Researcher: A threonine on a helix of our target, a DUF3806 domain-containing protein from Pseudomonadota, sits where the strands and a loop of a 68-residue minibinder converge.

The target is: MTQSIETLNEEDIQRIEAHREWVVGHFEDAKGYEPLSAKLRVIQAVLDNGWAEKTETWKLQSLGIALGDALVQEMPQLSWVAVEDEFGRDPALRWLETTVLIFPLTAISKRVEDDVAVDAFEMFGGFLKTINDVIQSADP

The starting binder is: RKLEERFKKEINGNTVLVLTKKGLEEYMKELEEEGDEEAKEELKKVKEIYDDLIKQFGESNVFPIRIQ

The two are predicted to dock like this:
Amino acid sequence: MTQSIETLNEEDIQRIEAHREWVVGHFEDAKGYEPLSAKLRVIQAVLDNGWAEKTETWKLQSLGIALGDALVQEMPQLSWVAVEDEFGRDPALRWLETTVLIFPLTAISKRVEDDVAVDAFEMFGGFLKTINDVIQSADP
Amino acid sequence: RKLEERFKKEINGNTVLVLTKKGLEEYMKELEEEGDEEAKEELKKVKEIYDDLIKQFGESNVFPIRIQ
């Protein structure tokens, strides 16, 4: 699997912003998205109310972007990057300048498509714990 | 697919994929020893992935770790 880790280009930014704006649109005011817990609550509300159905991959991936935003907010050492391989190019999170990559974009969609129940707060906590476990063993 | 199954781990509800130079080299040796047509096809795929990763990251010998 060929991989490259690159800074976001204009298309990457527009893609991430489109996903983010879809999620932000569920608040009366865009400022409602800013608190970390609000990002996790809106993810859960979208899933609980059926506003992103199992077959609506783009909407489910928008929830993945919100999850990624929450991760960056909690762990400022994470940054959005583009990861490209022979099958495609996707936004991901990178820990500092290491090769540790986190892929929140499809985290929710994969689970929903497999009929796995999603608890946004549990998933967020699991990612944090996993990131910490991985960076401690990788010894950058 | 077979590569992913070989090197994935489940940690805290996440799938973590760890491809290391040493791990890939060991896998390729196992496939060479098996030697049937399925193993030969998989070996070709794994060699391509290994060569690409060495080309991009080989100076550090640190391949990406993917948390999903």

How do they meet?

Modeller: That threonine, Thr130, hydrogen-bonds with binder Ile11, Asn12 and Asn14. The binder's third strand pairs with the target backbone at Thr99, Leu101 and Phe103, and its third helix reaches the target's N-terminus. All structures and outcomes here are predictions, untested by experiment.

Researcher: Could the binder substitution F63L strengthen binding?

Modeller: No, it is predicted to weaken it. This loop residue loses its backbone hydrogen bond to target Thr99, and leucine only grazes that residue. The ring may help shape the loop.

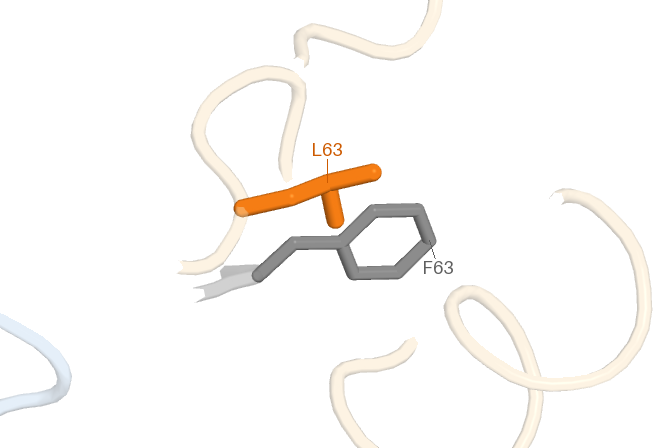
F63L, with the old side chain gray and the new one orange; target residues, blue in close-ups, are too distant to appear here. In every panel, a dashed line is a polar contact in that particular model; the text goes by what most predictions agree on, which may be fewer bonds.

Researcher: Would I67W bind less well than the parent sequence, our best design so far?

Modeller: Yes, far less well, by prediction. In the third strand, Ile67 pairs with the backbone of target Leu101 and Phe103 and nestles among Ile102, Phe127, Thr130, Ile131 and Val134. The mutant cannot be placed reliably, perhaps because tryptophan overfills this pocket.

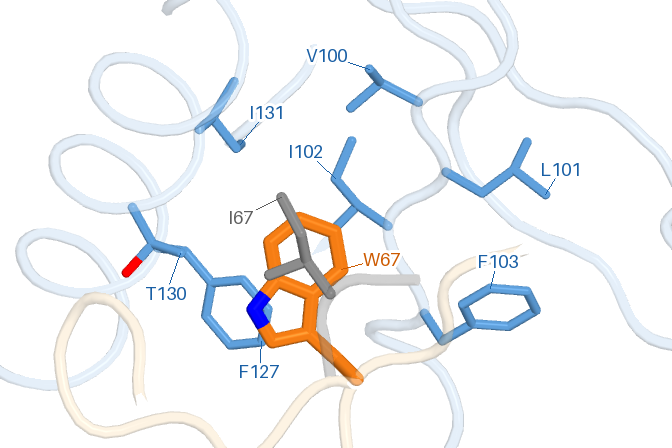
I67W overlaid on the parent's pose, with target Ile102, Phe127 and Ile131.

Researcher: In deciding what to keep, should we expect Q56R to bind worse?

Modeller: Yes, modelled binding is worse. Gln56, in the third helix, rests against target Gln3 and hydrogen-bonds to its backbone. Arginine keeps the bond but leans on target Thr2 instead, which may suit it less.

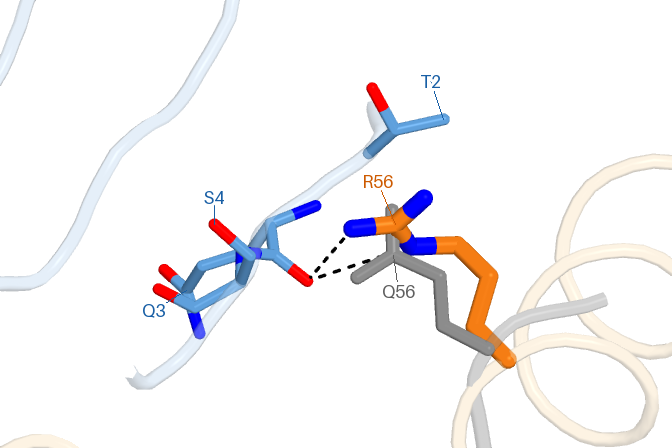
Q56R beside target Thr2, Gln3 and Ser4.

Researcher: Could V16S boost affinity?

Modeller: No, predicted affinity falls sharply. Val16, in the second strand, only brushes target Thr130 and Val134, yet serine leaves no dependable binding mode. A nonpolar side chain may be needed to support the binder's sheet.

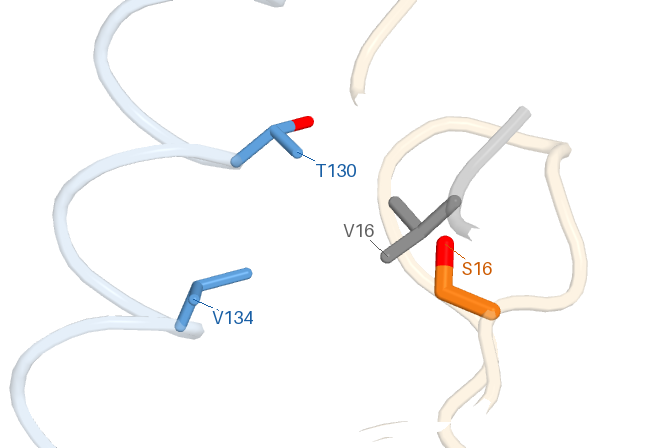
V16S near target Thr130 and Val134.

Researcher: Would V16L bind less well than the parent sequence?

Modeller: No, about as well in the model, so valine stays. Leucine makes fuller contact with target Thr130 and Val134, while binder Ile11 loses its packing against Thr130. The changes may cancel.

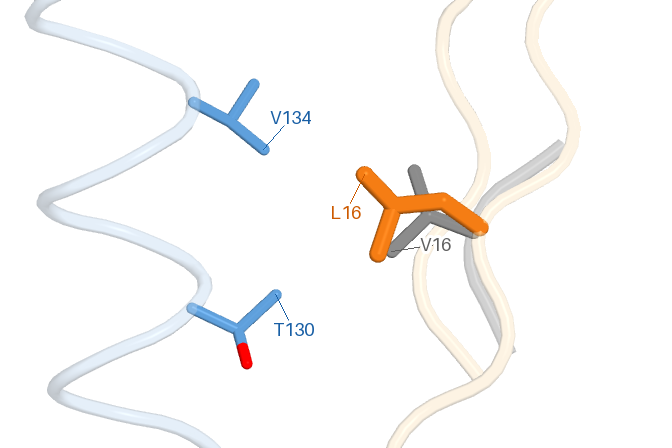
V16L near target Thr130 and Val134.

Researcher: Should we expect the F57L mutant to bind worse?

Modeller: Yes, it is computed to be worse. Both side chains reach target Thr99 from the third helix, so the contacts alone don't explain the drop.

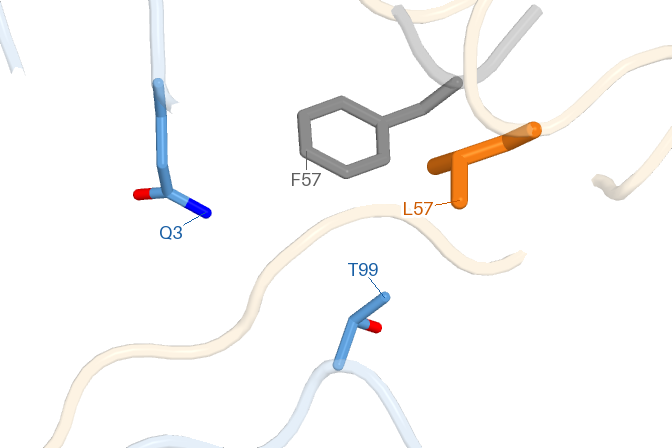
F57L with target Gln3 and Thr99.

Researcher: Could I67L tighten binding?

Modeller: No, a large loss is predicted. Isoleucine's strand pairing and pocket contacts give way to an uncertain placement. Leucine is equally large and similarly hydrophobic, so shape probably matters, including the beta-branching that suits strands.

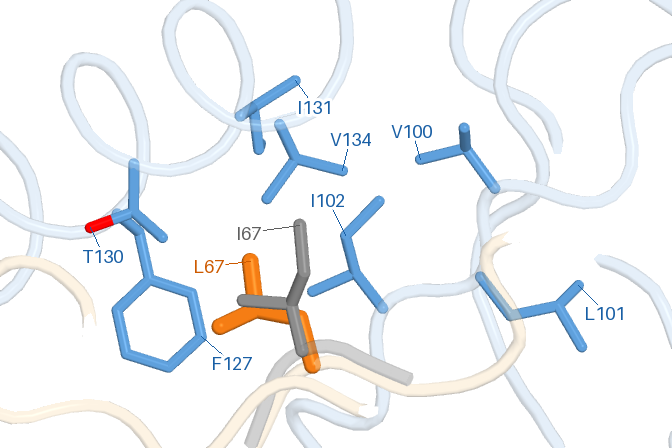
I67L among target Ile102, Phe127, Ile131 and Val134.

Researcher: Would Q56L bind less well?

Modeller: Probably, though this prediction is less certain. Leucine's side chain cannot make glutamine's hydrogen bond to the target Gln3 backbone, and only skims Gln3 and Ser4.

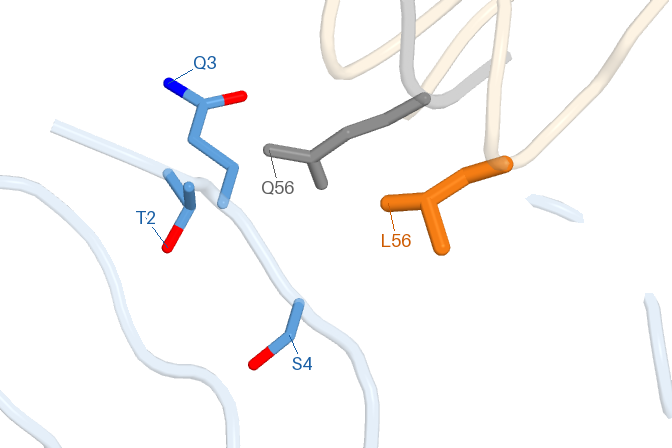
Q56L beside target Thr2, Gln3 and Ser4.

Researcher: Should N14Y bind worse than the parent sequence?

Modeller: Yes, the model has it worse. Asn14, in the second strand, touches target Phe127 and hydrogen-bonds to Thr130. Tyrosine adds packing against target Met123 and Gly126 and bonds to the Met123 backbone instead, while binder Val16 gains contact with target Val134. These additions apparently don't replace asparagine's fit.

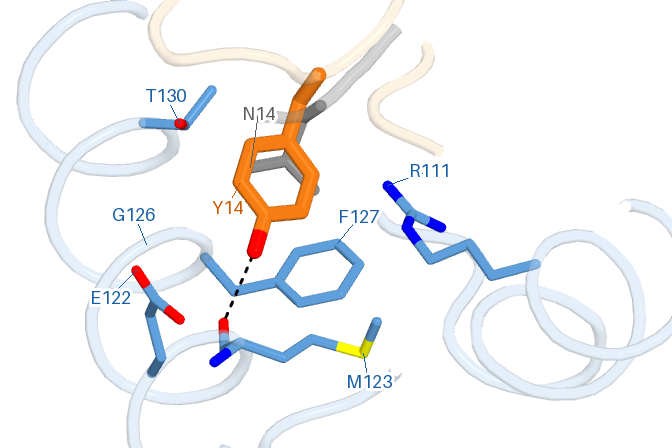
N14Y with target Met123, Gly126, Phe127 and Thr130.

Researcher: Could N14Q improve binding?

Modeller: No, it is expected to reduce it. Glutamine keeps the contact with target Phe127 and the bond to Thr130, but no longer packs against that threonine. Side-chain length seems to matter as well as the amide.

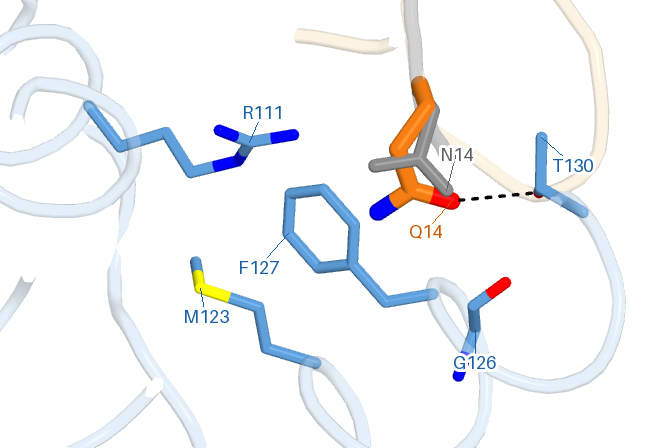
N14Q with target Phe127 and Thr130.

Researcher: Would the I65F mutant bind less well?

Modeller: Yes, much less well in the prediction. This third-strand residue still pairs with target Thr99 and Leu101, and its contacts spread from Val134 to include Val100 and Ala138. No lost contact explains the result, but the ring may fit awkwardly.

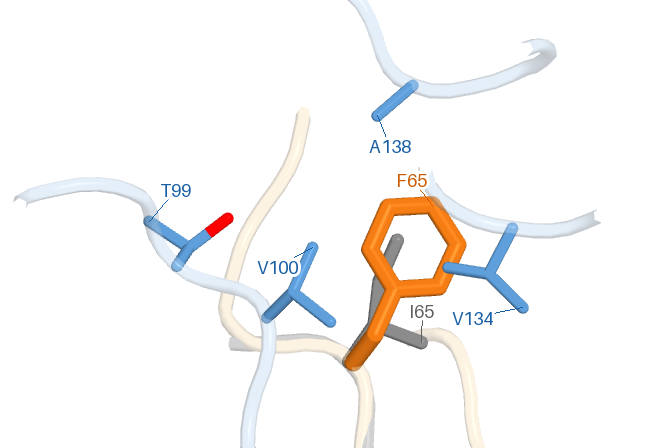
I65F with target Thr99, Val100, Val134 and Ala138.

Researcher: Should we expect weaker binding from F63Q?

Modeller: Yes, that is the prediction. The backbone bond to target Thr99 survives, but binder Gln56 loses its bond to target Gln3. Together with F63L, this suggests that the ring helps position neighbouring parts of the binder.

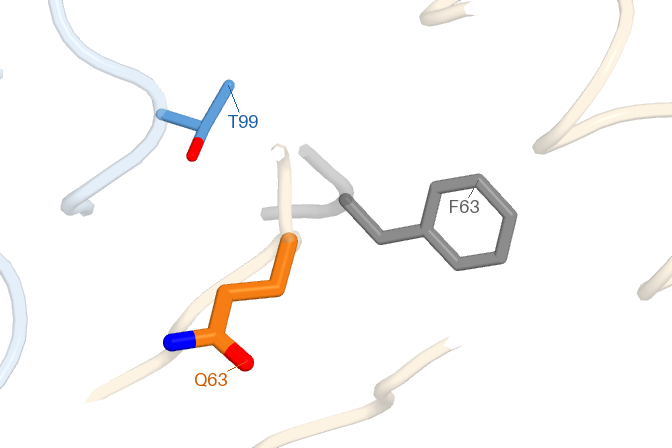
F63Q beside target Thr99.

Researcher: Could N14E raise affinity?

Modeller: No, computed affinity drops steeply. Asparagine's fit against target Phe127 and Thr130 gives way to no reliable arrangement. Glutamate has glutamine's extra length plus a charge that may be costly to bury.

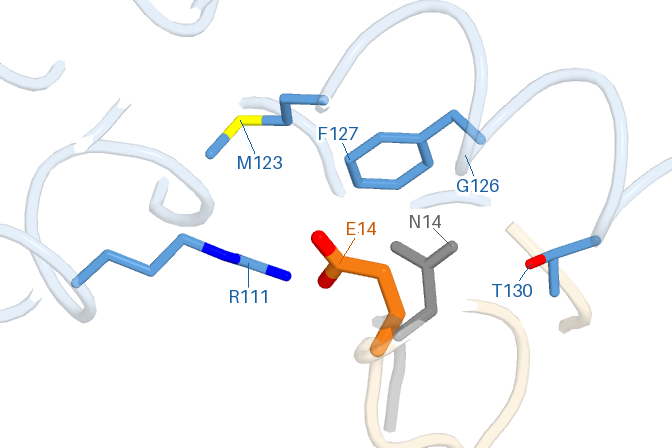
N14E overlaid on the parent's pose, with target Arg111, Phe127 and Thr130.

Researcher: Would I67F bind less well than the parent sequence?

Modeller: Yes, modelled binding is far weaker, with no trustworthy pose. A flat ring presumably cannot match isoleucine's fit between the target's strand and helix.

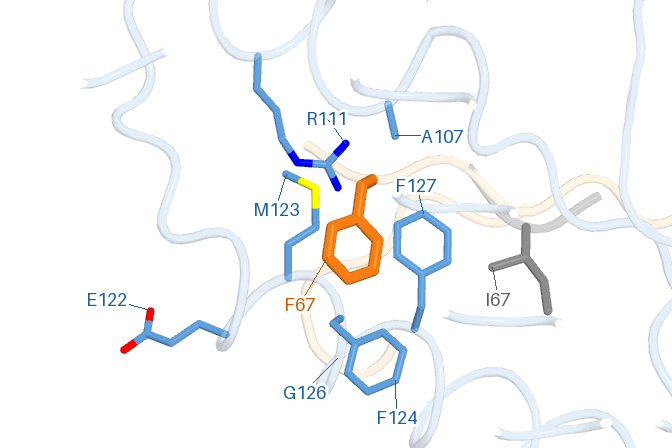
I67F overlaid on the parent's pose, with target Arg111, Met123 and Phe127.

Researcher: Should I67H bind worse?

Modeller: Yes, it is predicted to be far worse, and its placement is again unresolved. Histidine brings both a ring and polarity to isoleucine's largely nonpolar pocket, and either may be unwelcome.

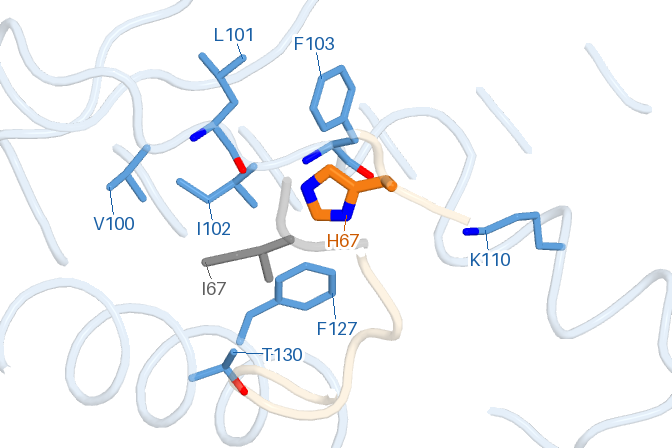
I67H overlaid on the parent's pose, with target Ile102, Phe103 and Phe127.

Researcher: Could V62K strengthen binding?

Modeller: Yes, it is predicted to, and this mutant becomes the parent sequence. Valine in this loop scarcely reaches target Thr99, whereas lysine makes a backbone hydrogen bond to it. Since the bond doesn't use the charged tip, the gain may come from how the loop sits.

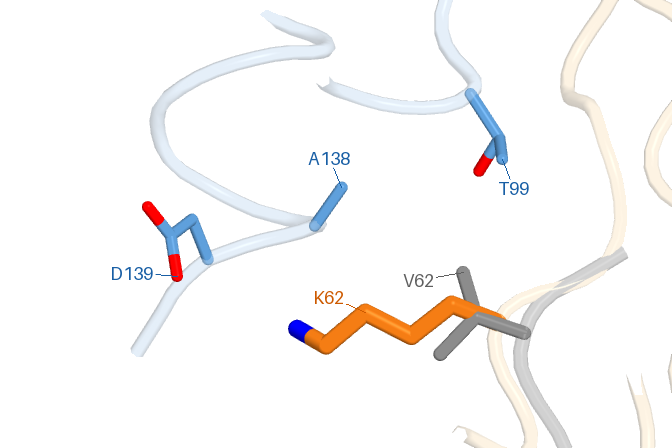
V62K with target Thr99, Ala138 and Asp139.

Researcher: Would adding I65Y make this new parent bind less well?

Modeller: Yes, far less well in the model. Strand pairing and contact with target Val134 persist, tyrosine also touches Val100, and binder Arg66 gains a bond to target Gln3. However, binder Lys62 and Pro64 lose their hold on target Thr99, as binder Gln68 does on target Phe103. The ring may be displacing its neighbours.

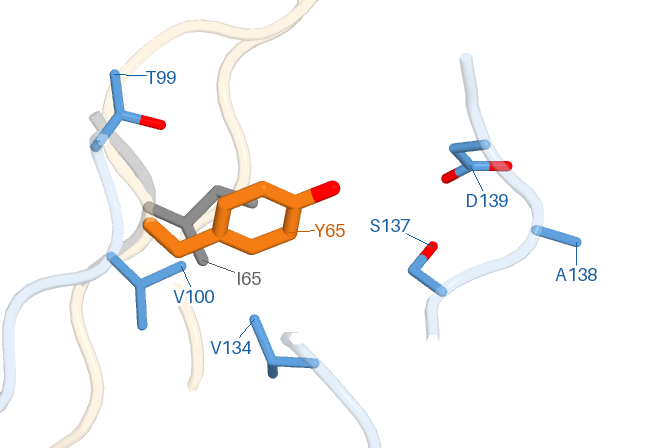
I65Y with target Thr99, Val100, Val134 and Ala138.

Researcher: Should Q68F bind worse than the parent sequence?

Modeller: No, it is predicted to bind better, and it is kept. Both residues lie against target Phe103 at the end of the third strand, but two aromatic rings plausibly pack more favorably. The gain comes despite binder Arg66 losing a salt bridge to target Asp85.

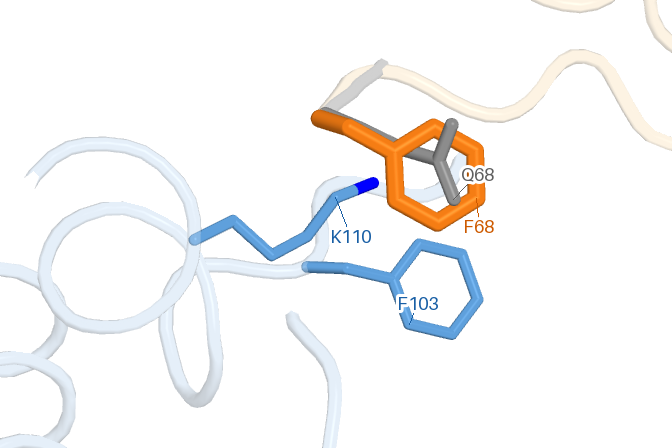
Q68F with target Phe103 and Lys110.

Researcher: Which design is best overall?

Modeller: The one carrying V62K and Q68F. It is predicted to bind far better than the starting binder, with a confidently modelled interface.

Its sequence is: RKLEERFKKEINGNTVLVLTKKGLEEYMKELEEEGDEEAKEELKKVKEIYDDLIKQFGESNKFPIRIF

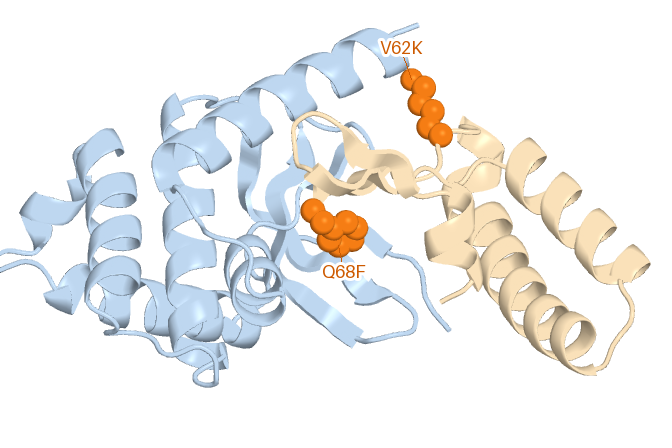
The final complex, with the target pale blue, the binder pale orange, and the V62K and Q68F side chains as orange spheres.

Researcher: So what does this target want from a binder?

Modeller: The predictions favor a strand paired with target Thr99, Leu101 and Phe103, with binder Ile65 against target Val134 and binder Ile67 in the hydrophobic pocket. Around that strand, they favor a short, neutral Asn14 bonding to target Thr130, valine or leucine at binder position 16, and keeping the binder's Gln56, Phe57 and Phe63. They also prefer Lys62 in the loop by target Thr99 and an aromatic Phe68 against target Phe103.

They disfavor rings at binder positions 65 and 67, even leucine at 67, serine at 16, and longer or acidic side chains at 14. Extra contacts alone are a poor guide, since N14Y and I65F both touch more of the target and are still predicted to bind worse.